User: The target is the DUF4189 domain-containing protein from Cardiobacterium hominis.

Target sequence: MKKTFLTFLTLASGTAIACPGQFDPASGTCTFQGNNGELVQYQEAPPQGYGSSAYQEPPPPQIQYYEVGYAAIAVNDSNSNLHWTVNANSPEEARKEVLASCQQKDGAGAACTVVFGTHEEYFSVTQGQKDGRTTFFFADGTLSFERSMADCQAAGMSDCEDVVIEGQPRRFL

Starting minibinder: NEDKEKVKEIIKKVLEILDTEEAQKALEKGEVYEAPKVGFRIKRDKEKGQIEMNIRLGKTRMLVTVGTLEQLKQFLKEMLEQL

Folding the sequences together gives this model.
Amino acid sequence: MKKTFLTFLTLASGTAIACPGQFDPASGTCTFQGNNGELVQYQEAPPQGYGSSAYQEPPPPQIQYYEVGYAAIAVNDSNSNLHWTVNANSPEEARKEVLASCQQKDGAGAACTVVFGTHEEYFSVTQGQKDGRTTFFFADGTLSFERSMADCQAAGMSDCEDVVIEGQPRRFL
Amino acid sequence: NEDKEKVKEIIKKVLEILDTEEAQKALEKGEVYEAPKVGFRIKRDKEKGQIEMNIRLGKTRMLVTVGTLEQLKQFLKEMLEQL
């Protein structure tokens, strides 16, 4: 991992010029053209006086690797209360944890059912109403909140509302 | 080997995505851009002004934080060359 990191970039970027475009010493901004021809600007530390030809080199990219655990969602069938847990070590553990949480919070003997599980970093739940009944729509991964909302709307539900938008803790390696 | 080739393919796809108008406009607006099938997410951190990119590489996810989109592209091109 570190071998592919920018250690070699520092040798390639051994130039005195850190700004990839035009530096404006009065405002301390670097301006360059993006791939679509658009101007991209960002602020840097104030230059050391007017006339400085050296723009301070931006920090190298930071790279981190991580994993996420397992998540699960349970519903109390009697009242439609949602419960969820994150960061479990297996799908089985996530299911056990969320059922235990549902029973703890809603009372022993609550009619708890596991309704969703994921190993993705993000997940969401949208609820909607039809004929006075609550229905839940689940999605995971990137864009999960958009997909669960779209599914709710596509199902012809009224009052579609995001009720869970959740990210799992990162286990950095 | 097989894992290397999969990673190379993901990086090439990400480089193509970063050249699209949609991704660049999202970053300009400080919005999140995502490509779920690739496991790719990118945003500009509003507090620090840095770009954060997440991509899924099998079980592992890679988080890259950079100052500019051009730095990110250069990093990805060099990573592709090292693989």
């Amino acid at each position: 991992m570190k071998k592919t990191f920018l250690t070699f970039l520092t040798l390639a970027s051994g130039t005195a010029i850190a700004c990839p475009g035009q530096f404006d010493p009065a405002s301390g901004t670097c301006t360059f053209q993006g791939n679509n021809g658009e101007l991209v600007q960002y602020q840097e530390a104030p230059p050391q006086g007017y006339g400085s030809s050296a723009y301070q080199e931006p920090p190298p990219p930071q790279i981190q690797y991580y994993e996420v655990g397992y998540a699960a969602i349970a519903v109390n069938d009697s009242n439609s209360n949602l419960h969820w847990t994150v960061n479990a070590n297996s799908p089985e553990e996530a299911r056990k944890e969320v059922l235990a949480s549902c029973q703890q919070k809603d009372g022993a003997g609550a009619a708890c059912t596991v309704v969703f599980g994921t190993h993705e970093e993000y997940f969401s739940v949208t609820q909607g109403q039809k004929d006075g009944r609550t229905t839940f729509f689940f999605a995971d991964g990137t864009l999960s909140f958009e997909r669960s909302m779209a599914d709710c709307q596509a199902a012809g539900m009224s009052d579609c509302e995001d009720v869970v938008i959740e990210g799992q803790p990162r286990r950095f390696l | 080997n097989e894992d290397k080739e999969k990673v190379k393919e993901i990086i090439k796809k990400v480089l193509e995505i970063l050249d699209t108008e949609e991704a660049q406009k999202a970053l300009e607006k400080g919005e999140v851009y995502e490509a779920p099938k690739v496991g790719f997410r990118i945003k500009r951190d509003k507090e620090k002004g840095q770009i954060e990119m997440n991509i899924r590489l099998g079980k592992t996810r890679m988080l890259v934080t950079v100052g500019t989109l051009e730095q990110l592209k250069q990093f990805l091109k060099e990573m592709l060359e090292q693989l």

Reply: Every structure and outcome here is a computed prediction, and none is measured.

User: The first variant is P36R/F40L/V64S/E70F. Binder V64 rests against target I63, P36 grazes target T142 and L143, and F40 and E70 make no lasting contact. What happens?

Reply: Predicted affinity falls sharply, and no reliable binding pose emerges. Polar serine may suit target I63 less well than valine, but any of the four swaps could be responsible. The starting design remains the baseline.

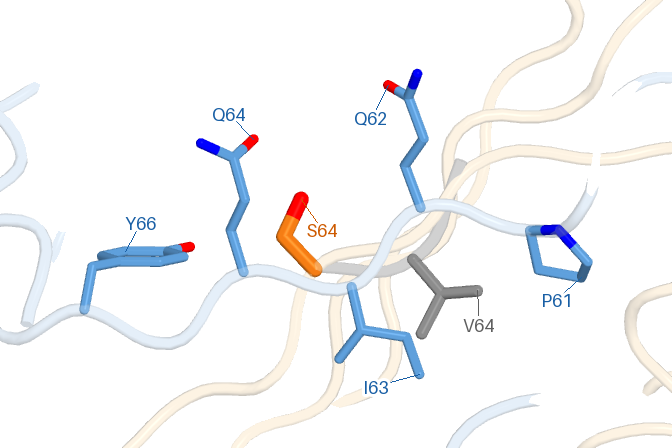
V64S overlaid on the baseline pose near target P61, Q62, I63, Q64 and Y66, with the old side chain gray, the new one orange and target residues blue. In every panel, a dashed line is a polar contact in that particular model; the text counts only contacts that most of the models share.

User: What about N54T? Binder N54, on the third strand, hydrogen-bonds to target Y66.

Reply: Predicted affinity is higher, and this becomes the baseline. T54 trades the hydrogen bond for packing against target Y66, the binder repositions, and its P36 settles onto target T142. Threonine favors strands and offers a methyl group, which may suit the aromatic ring.

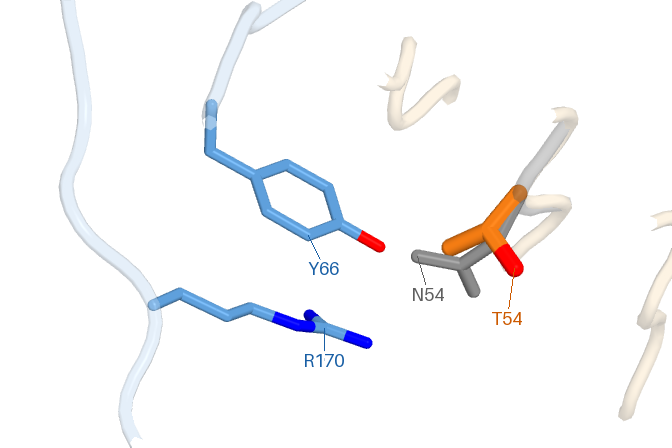
N54T with target Y66 and R170.

User: How does E2V/K59R/T60W/M62Y fare? Binder K59 lies against target E67, T60 against target Y65, and M62 against target I63 and Y65. E2 has no regular partner.

Reply: It is expected to be a much weaker binder, with no dependable pose. Two large aromatics on the fourth strand may crowd target I63 and Y65, though neither swap is isolated.

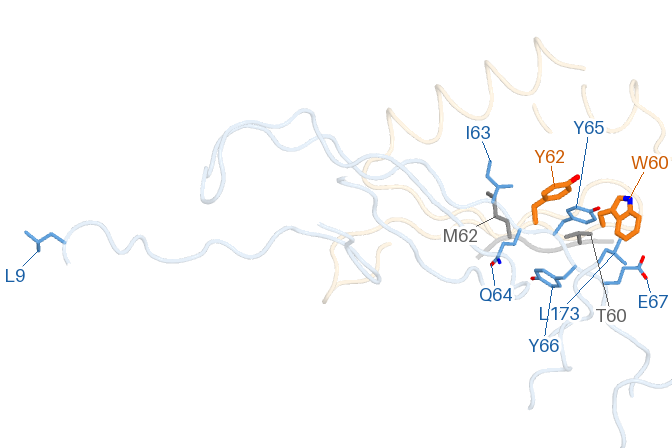
T60W/M62Y with target L9, I63, Q64, Y65, Y66, E67 and L173.

User: And T65I? Binder T65 shares a backbone hydrogen bond with target Q62.

Reply: This swap is predicted to be strongly deleterious on this baseline, leaving the binder's placement uncertain. The contacts don't explain it, since isoleucine can make the same backbone bond.

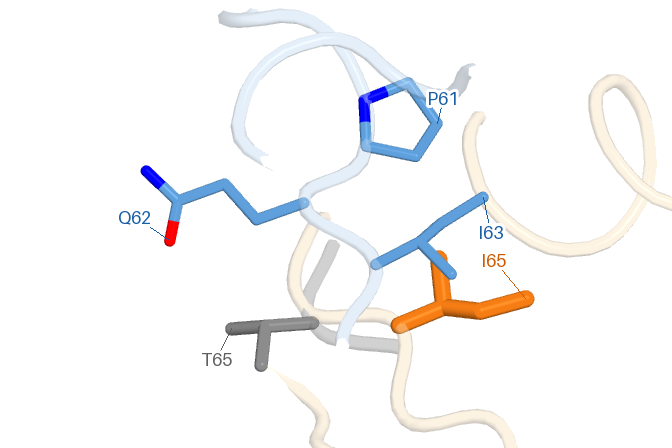
T65I overlaid on the baseline pose near target P61, Q62 and I63.

User: What does T60V do? Binder T60 sits against target Y65.

Reply: It is predicted to be neutral, so the baseline keeps threonine. V60 still meets target Y65 and also reaches L173. The two side chains have nearly the same shape, suggesting that the hydroxyl is dispensable.

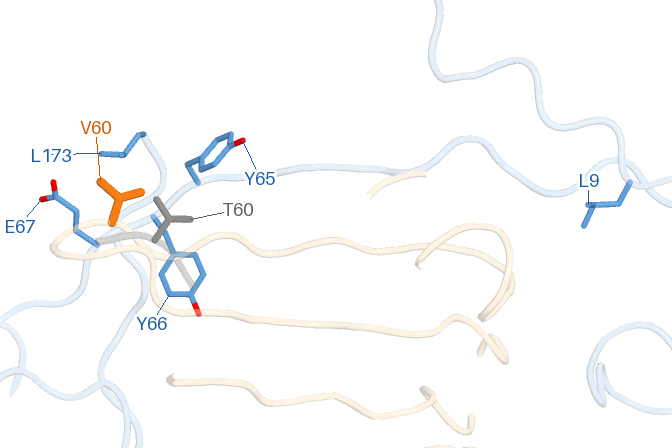
T60V with target L9, Y65, Y66, E67 and L173.

User: Consider L63I. Binder L63 pairs its backbone with target Q64, and packs against that residue, Y66 and F172.

Reply: Predicted affinity is far lower. I63 keeps the backbone bond and target Y66, but stops packing against Q64 and F172. The pose moves, costing binder E34 its hydrogen bond to the target L143 backbone and binder P36 its contact with target T142. Isoleucine branches closer to the backbone and probably cannot fill the space as leucine does.

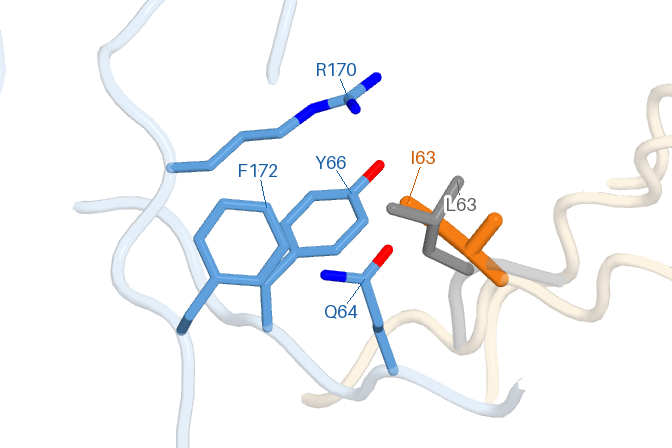
L63I with target Q64, Y66, R170 and F172.

User: What about D3S/K4R/M62I/L63F? Binder M62 touches target I63 and Y65, and L63 touches target Q64, Y66 and F172. D3 and K4, in the first helix, have no stable contacts.

Reply: Predicted affinity falls steeply. Binder S3 and R4 stay unengaged, and I62 keeps methionine's partners. F63 retains the backbone bond and meets target Y66 and R170, but loses packing against Q64 and F172. That echoes L63I and suggests a preference for leucine's shape, although the other swaps may contribute.

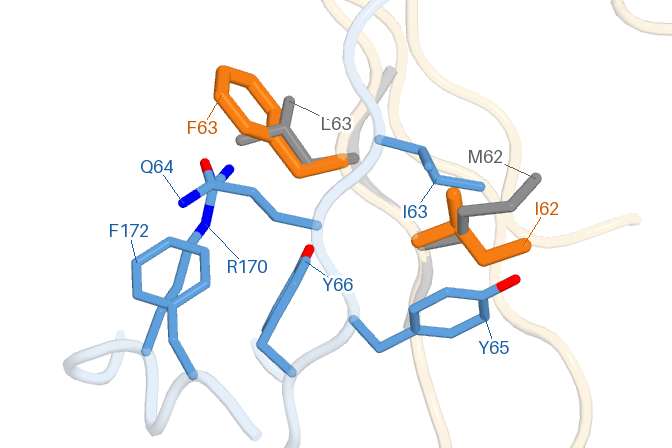
L63F/M62I with target I63, Q64, Y65, Y66, R170 and F172.

User: Next is E2D/L57Q/M62R/F75Y. Binder L57 brushes target Y65, M62 lies against target I63 and Y65, and F75 against target I63. E2 has no regular partner.

Reply: A weaker binder is expected. Binder R62 and Y75 keep their partners, D2 and Q57 make no lasting contact, and the pose changes. Adding charge and polarity around the largely nonpolar target I63 and Y65 may be the cost, but no single swap can be blamed.

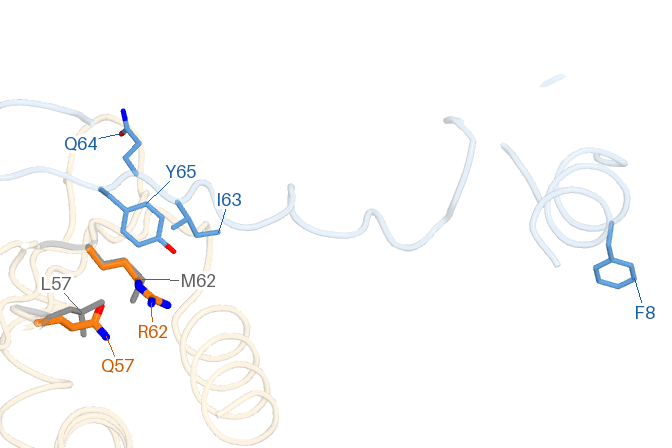
M62R/L57Q with target F8, I63, Q64 and Y65.

User: How about V38I/T65I/G67D/K77Q? Of these binder residues, only T65 has a consistent contact, its backbone bond to target Q62.

Reply: Predicted affinity rises, and all four swaps enter the baseline. Binder I65 keeps the bond and now packs against target Q62, loop residue D67 meets target P59, and I38 and Q77 stay unengaged. Elsewhere, binder E34 gains a hydrogen bond to target T142, and binder E52 a salt bridge to target R170. These added contacts may explain the gain. T65I alone is predicted to be strongly deleterious, so its effect seems to depend on its companions, and no one swap earns the credit.

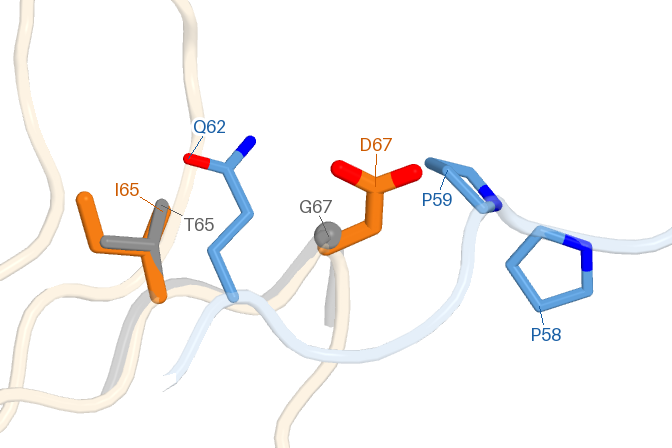
T65I/G67D with target P58, P59 and Q62.

User: What happens with E34Q/K59R/M62S/V64H? Binder E34 hydrogen-bonds to target T142 and the L143 backbone, and M62 touches target I63 and Y65. Binder K59 skims target Y66 and E67, and V64 skims target P61 and Q62.

Reply: The set is predicted to be highly deleterious and yields no trustworthy pose. Uncharged glutamine may accept hydrogen bonds less well than glutamate, and serine offers little of methionine's nonpolar surface, but the effects cannot be separated.

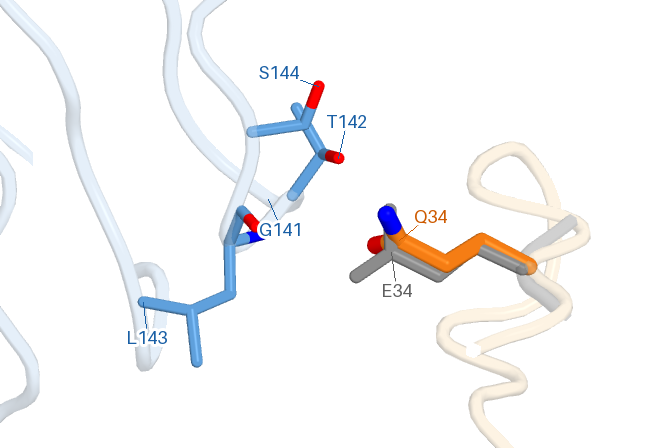
E34Q overlaid on the baseline pose near target G141, T142, L143 and S144.

User: And R61L? Binder R61 pairs its backbone with target Y66, packs against Y66 and V68, and forms a salt bridge with target E120.

Reply: Predicted affinity is much lower. L61 keeps the backbone bond and packing with target Y66, but loses V68 and the salt bridge, and the binder shifts. Arginine's reach and positive charge probably both matter here.

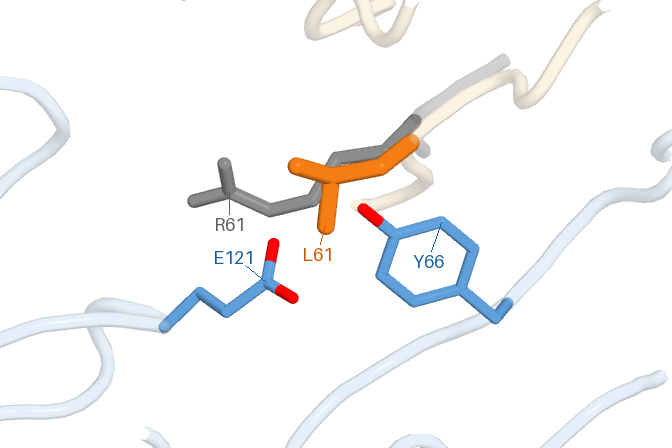
R61L with target Y66 and E121.

User: What of R41K/R56H/R61N/M79I? Binder R56 and R61 both form salt bridges with target E120, and R61 also meets target Y66 and V68. Binder R41 rests on target Y122 and L143, while M79 grazes target Y65.

Reply: Predicted affinity falls a long way, and no pose is convincing. Removing both arginines facing target E120 is a plausible cause, consistent with R61L, though the other swaps may add to it.

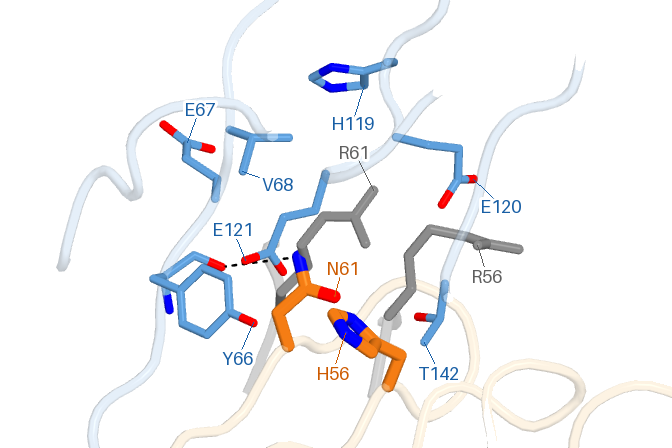
R61N/R56H with target Y66, E67, V68, H119, E120, E121 and T142.

User: Take E52Q/R61M/L63I/F75L. Binder E52 pairs with target R170, and R61 with target E120, besides touching Y66 and V68. Binder L63 meets target Q64, Y66 and F172, and F75 meets target P61 and I63.

Reply: This is expected to be a far weaker binder, with no reliable placement. It removes the charges behind two salt bridges and includes L63I, already unfavorable in the predictions, so several losses may combine.

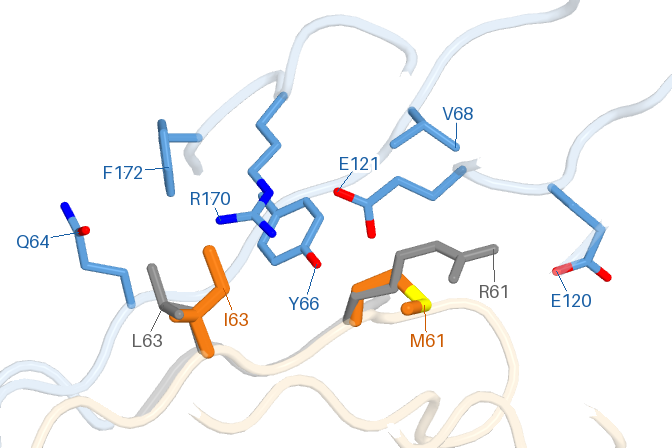
L63I/R61M overlaid on the baseline pose near target Q64, Y66, V68, E120, E121, R170 and F172.

User: How does P36N/R41Y/M62F/L63I compare? Binder P36 touches target T142, R41 touches target Y122 and L143, M62 touches target I63 and Y65, and L63 touches target Q64, Y66 and F172.

Reply: Its predicted affinity is far below the baseline's, and the pose is unresolved. L63I could be enough to explain that, so little can be inferred about the other three swaps.

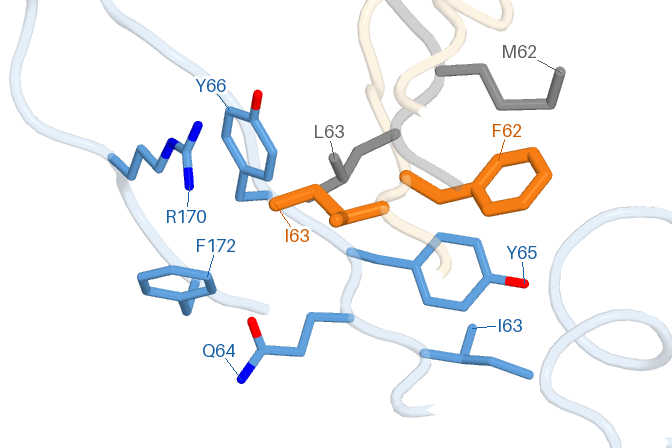
L63I/M62F with target I63, Q64, Y65, Y66, R170 and F172.

User: What about R56A/R61S/L63M/D67M? Binder R56 and R61 pair with target E120, and R61 also meets target Y66 and V68. Binder L63 contacts target Q64, Y66 and F172, and D67 contacts target P59.

Reply: The combination is predicted to be severely deleterious, without a credible pose. Neither alanine nor serine can form a salt bridge with target E120, a likely contributor, although the two methionines are not tested separately.

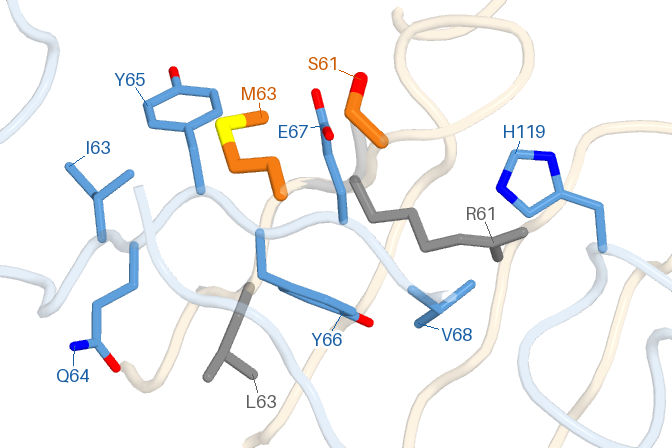
R61S/L63M overlaid on the baseline pose near target I63, Q64, Y65, Y66, E67, V68 and H119.

User: And T60Y? Binder T60 packs against target Y65.

Reply: Predicted affinity falls sharply. Y60 leaves target Y65 for E67 and L173. Binder R61 loses its contact with target V68, and binder R41 ends up near the like charge of target R170. The ring is probably too bulky for this spot, which fits the results with valine and with the tryptophan-containing variant.

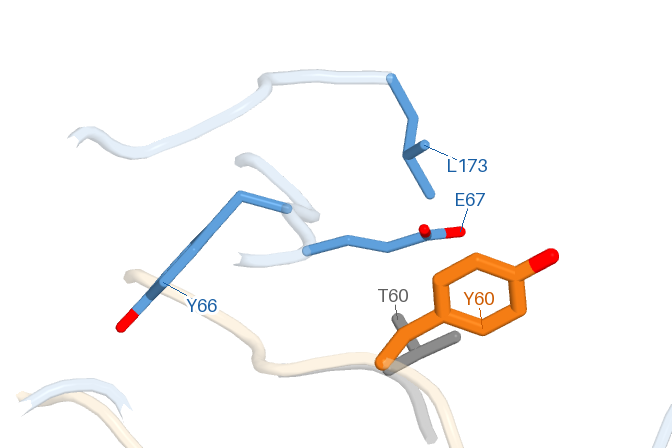
T60Y with target Y66, E67 and L173.

User: Which design is best overall?

Reply: It is the one carrying V38I/N54T/T65I/G67D/K77Q. Its predicted affinity is much higher than the starting design's, and its interface is modelled with confidence.

Final sequence: NEDKEKVKEIIKKVLEILDTEEAQKALEKGEVYEAPKIGFRIKRDKEKGQIEMTIRLGKTRMLVIVDTLEQLKQFLQEMLEQL

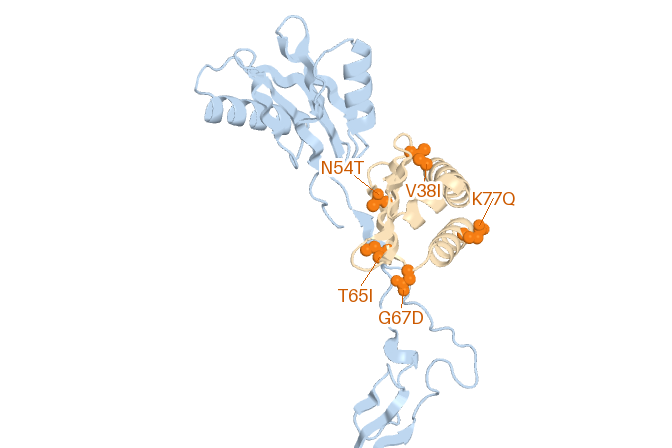
The whole final complex, with the target pale blue, the binder pale orange and side chains that differ from the start as orange spheres.

User: What does this target want from a binder?

Reply: The predictions favor a strand that pairs with the target's own, with binder positions 61, 63 and 65 making backbone bonds to target Y66, Q64 and Q62. On the binder, single swaps support arginine at 61 for target E120 and V68, leucine at 63 for target Y66 and F172, threonine at 54 against target Y66, and compact threonine or valine at 60 against target Y65.

Other features are less certain, because they change only in groups. Binder M62 and F75 give nonpolar cover to target I63, binder R56 and E52 complement the charges of target E120 and R170, and binder E34, P36 and R41 hold the patch formed by target T142, L143 and Y122.

The predictions argue against bulky aromatics at binder position 60, replacing leucine at 63 even with isoleucine, and removing the positive charge facing target E120. They favor isoleucine at 65 only in the company of V38I/G67D/K77Q.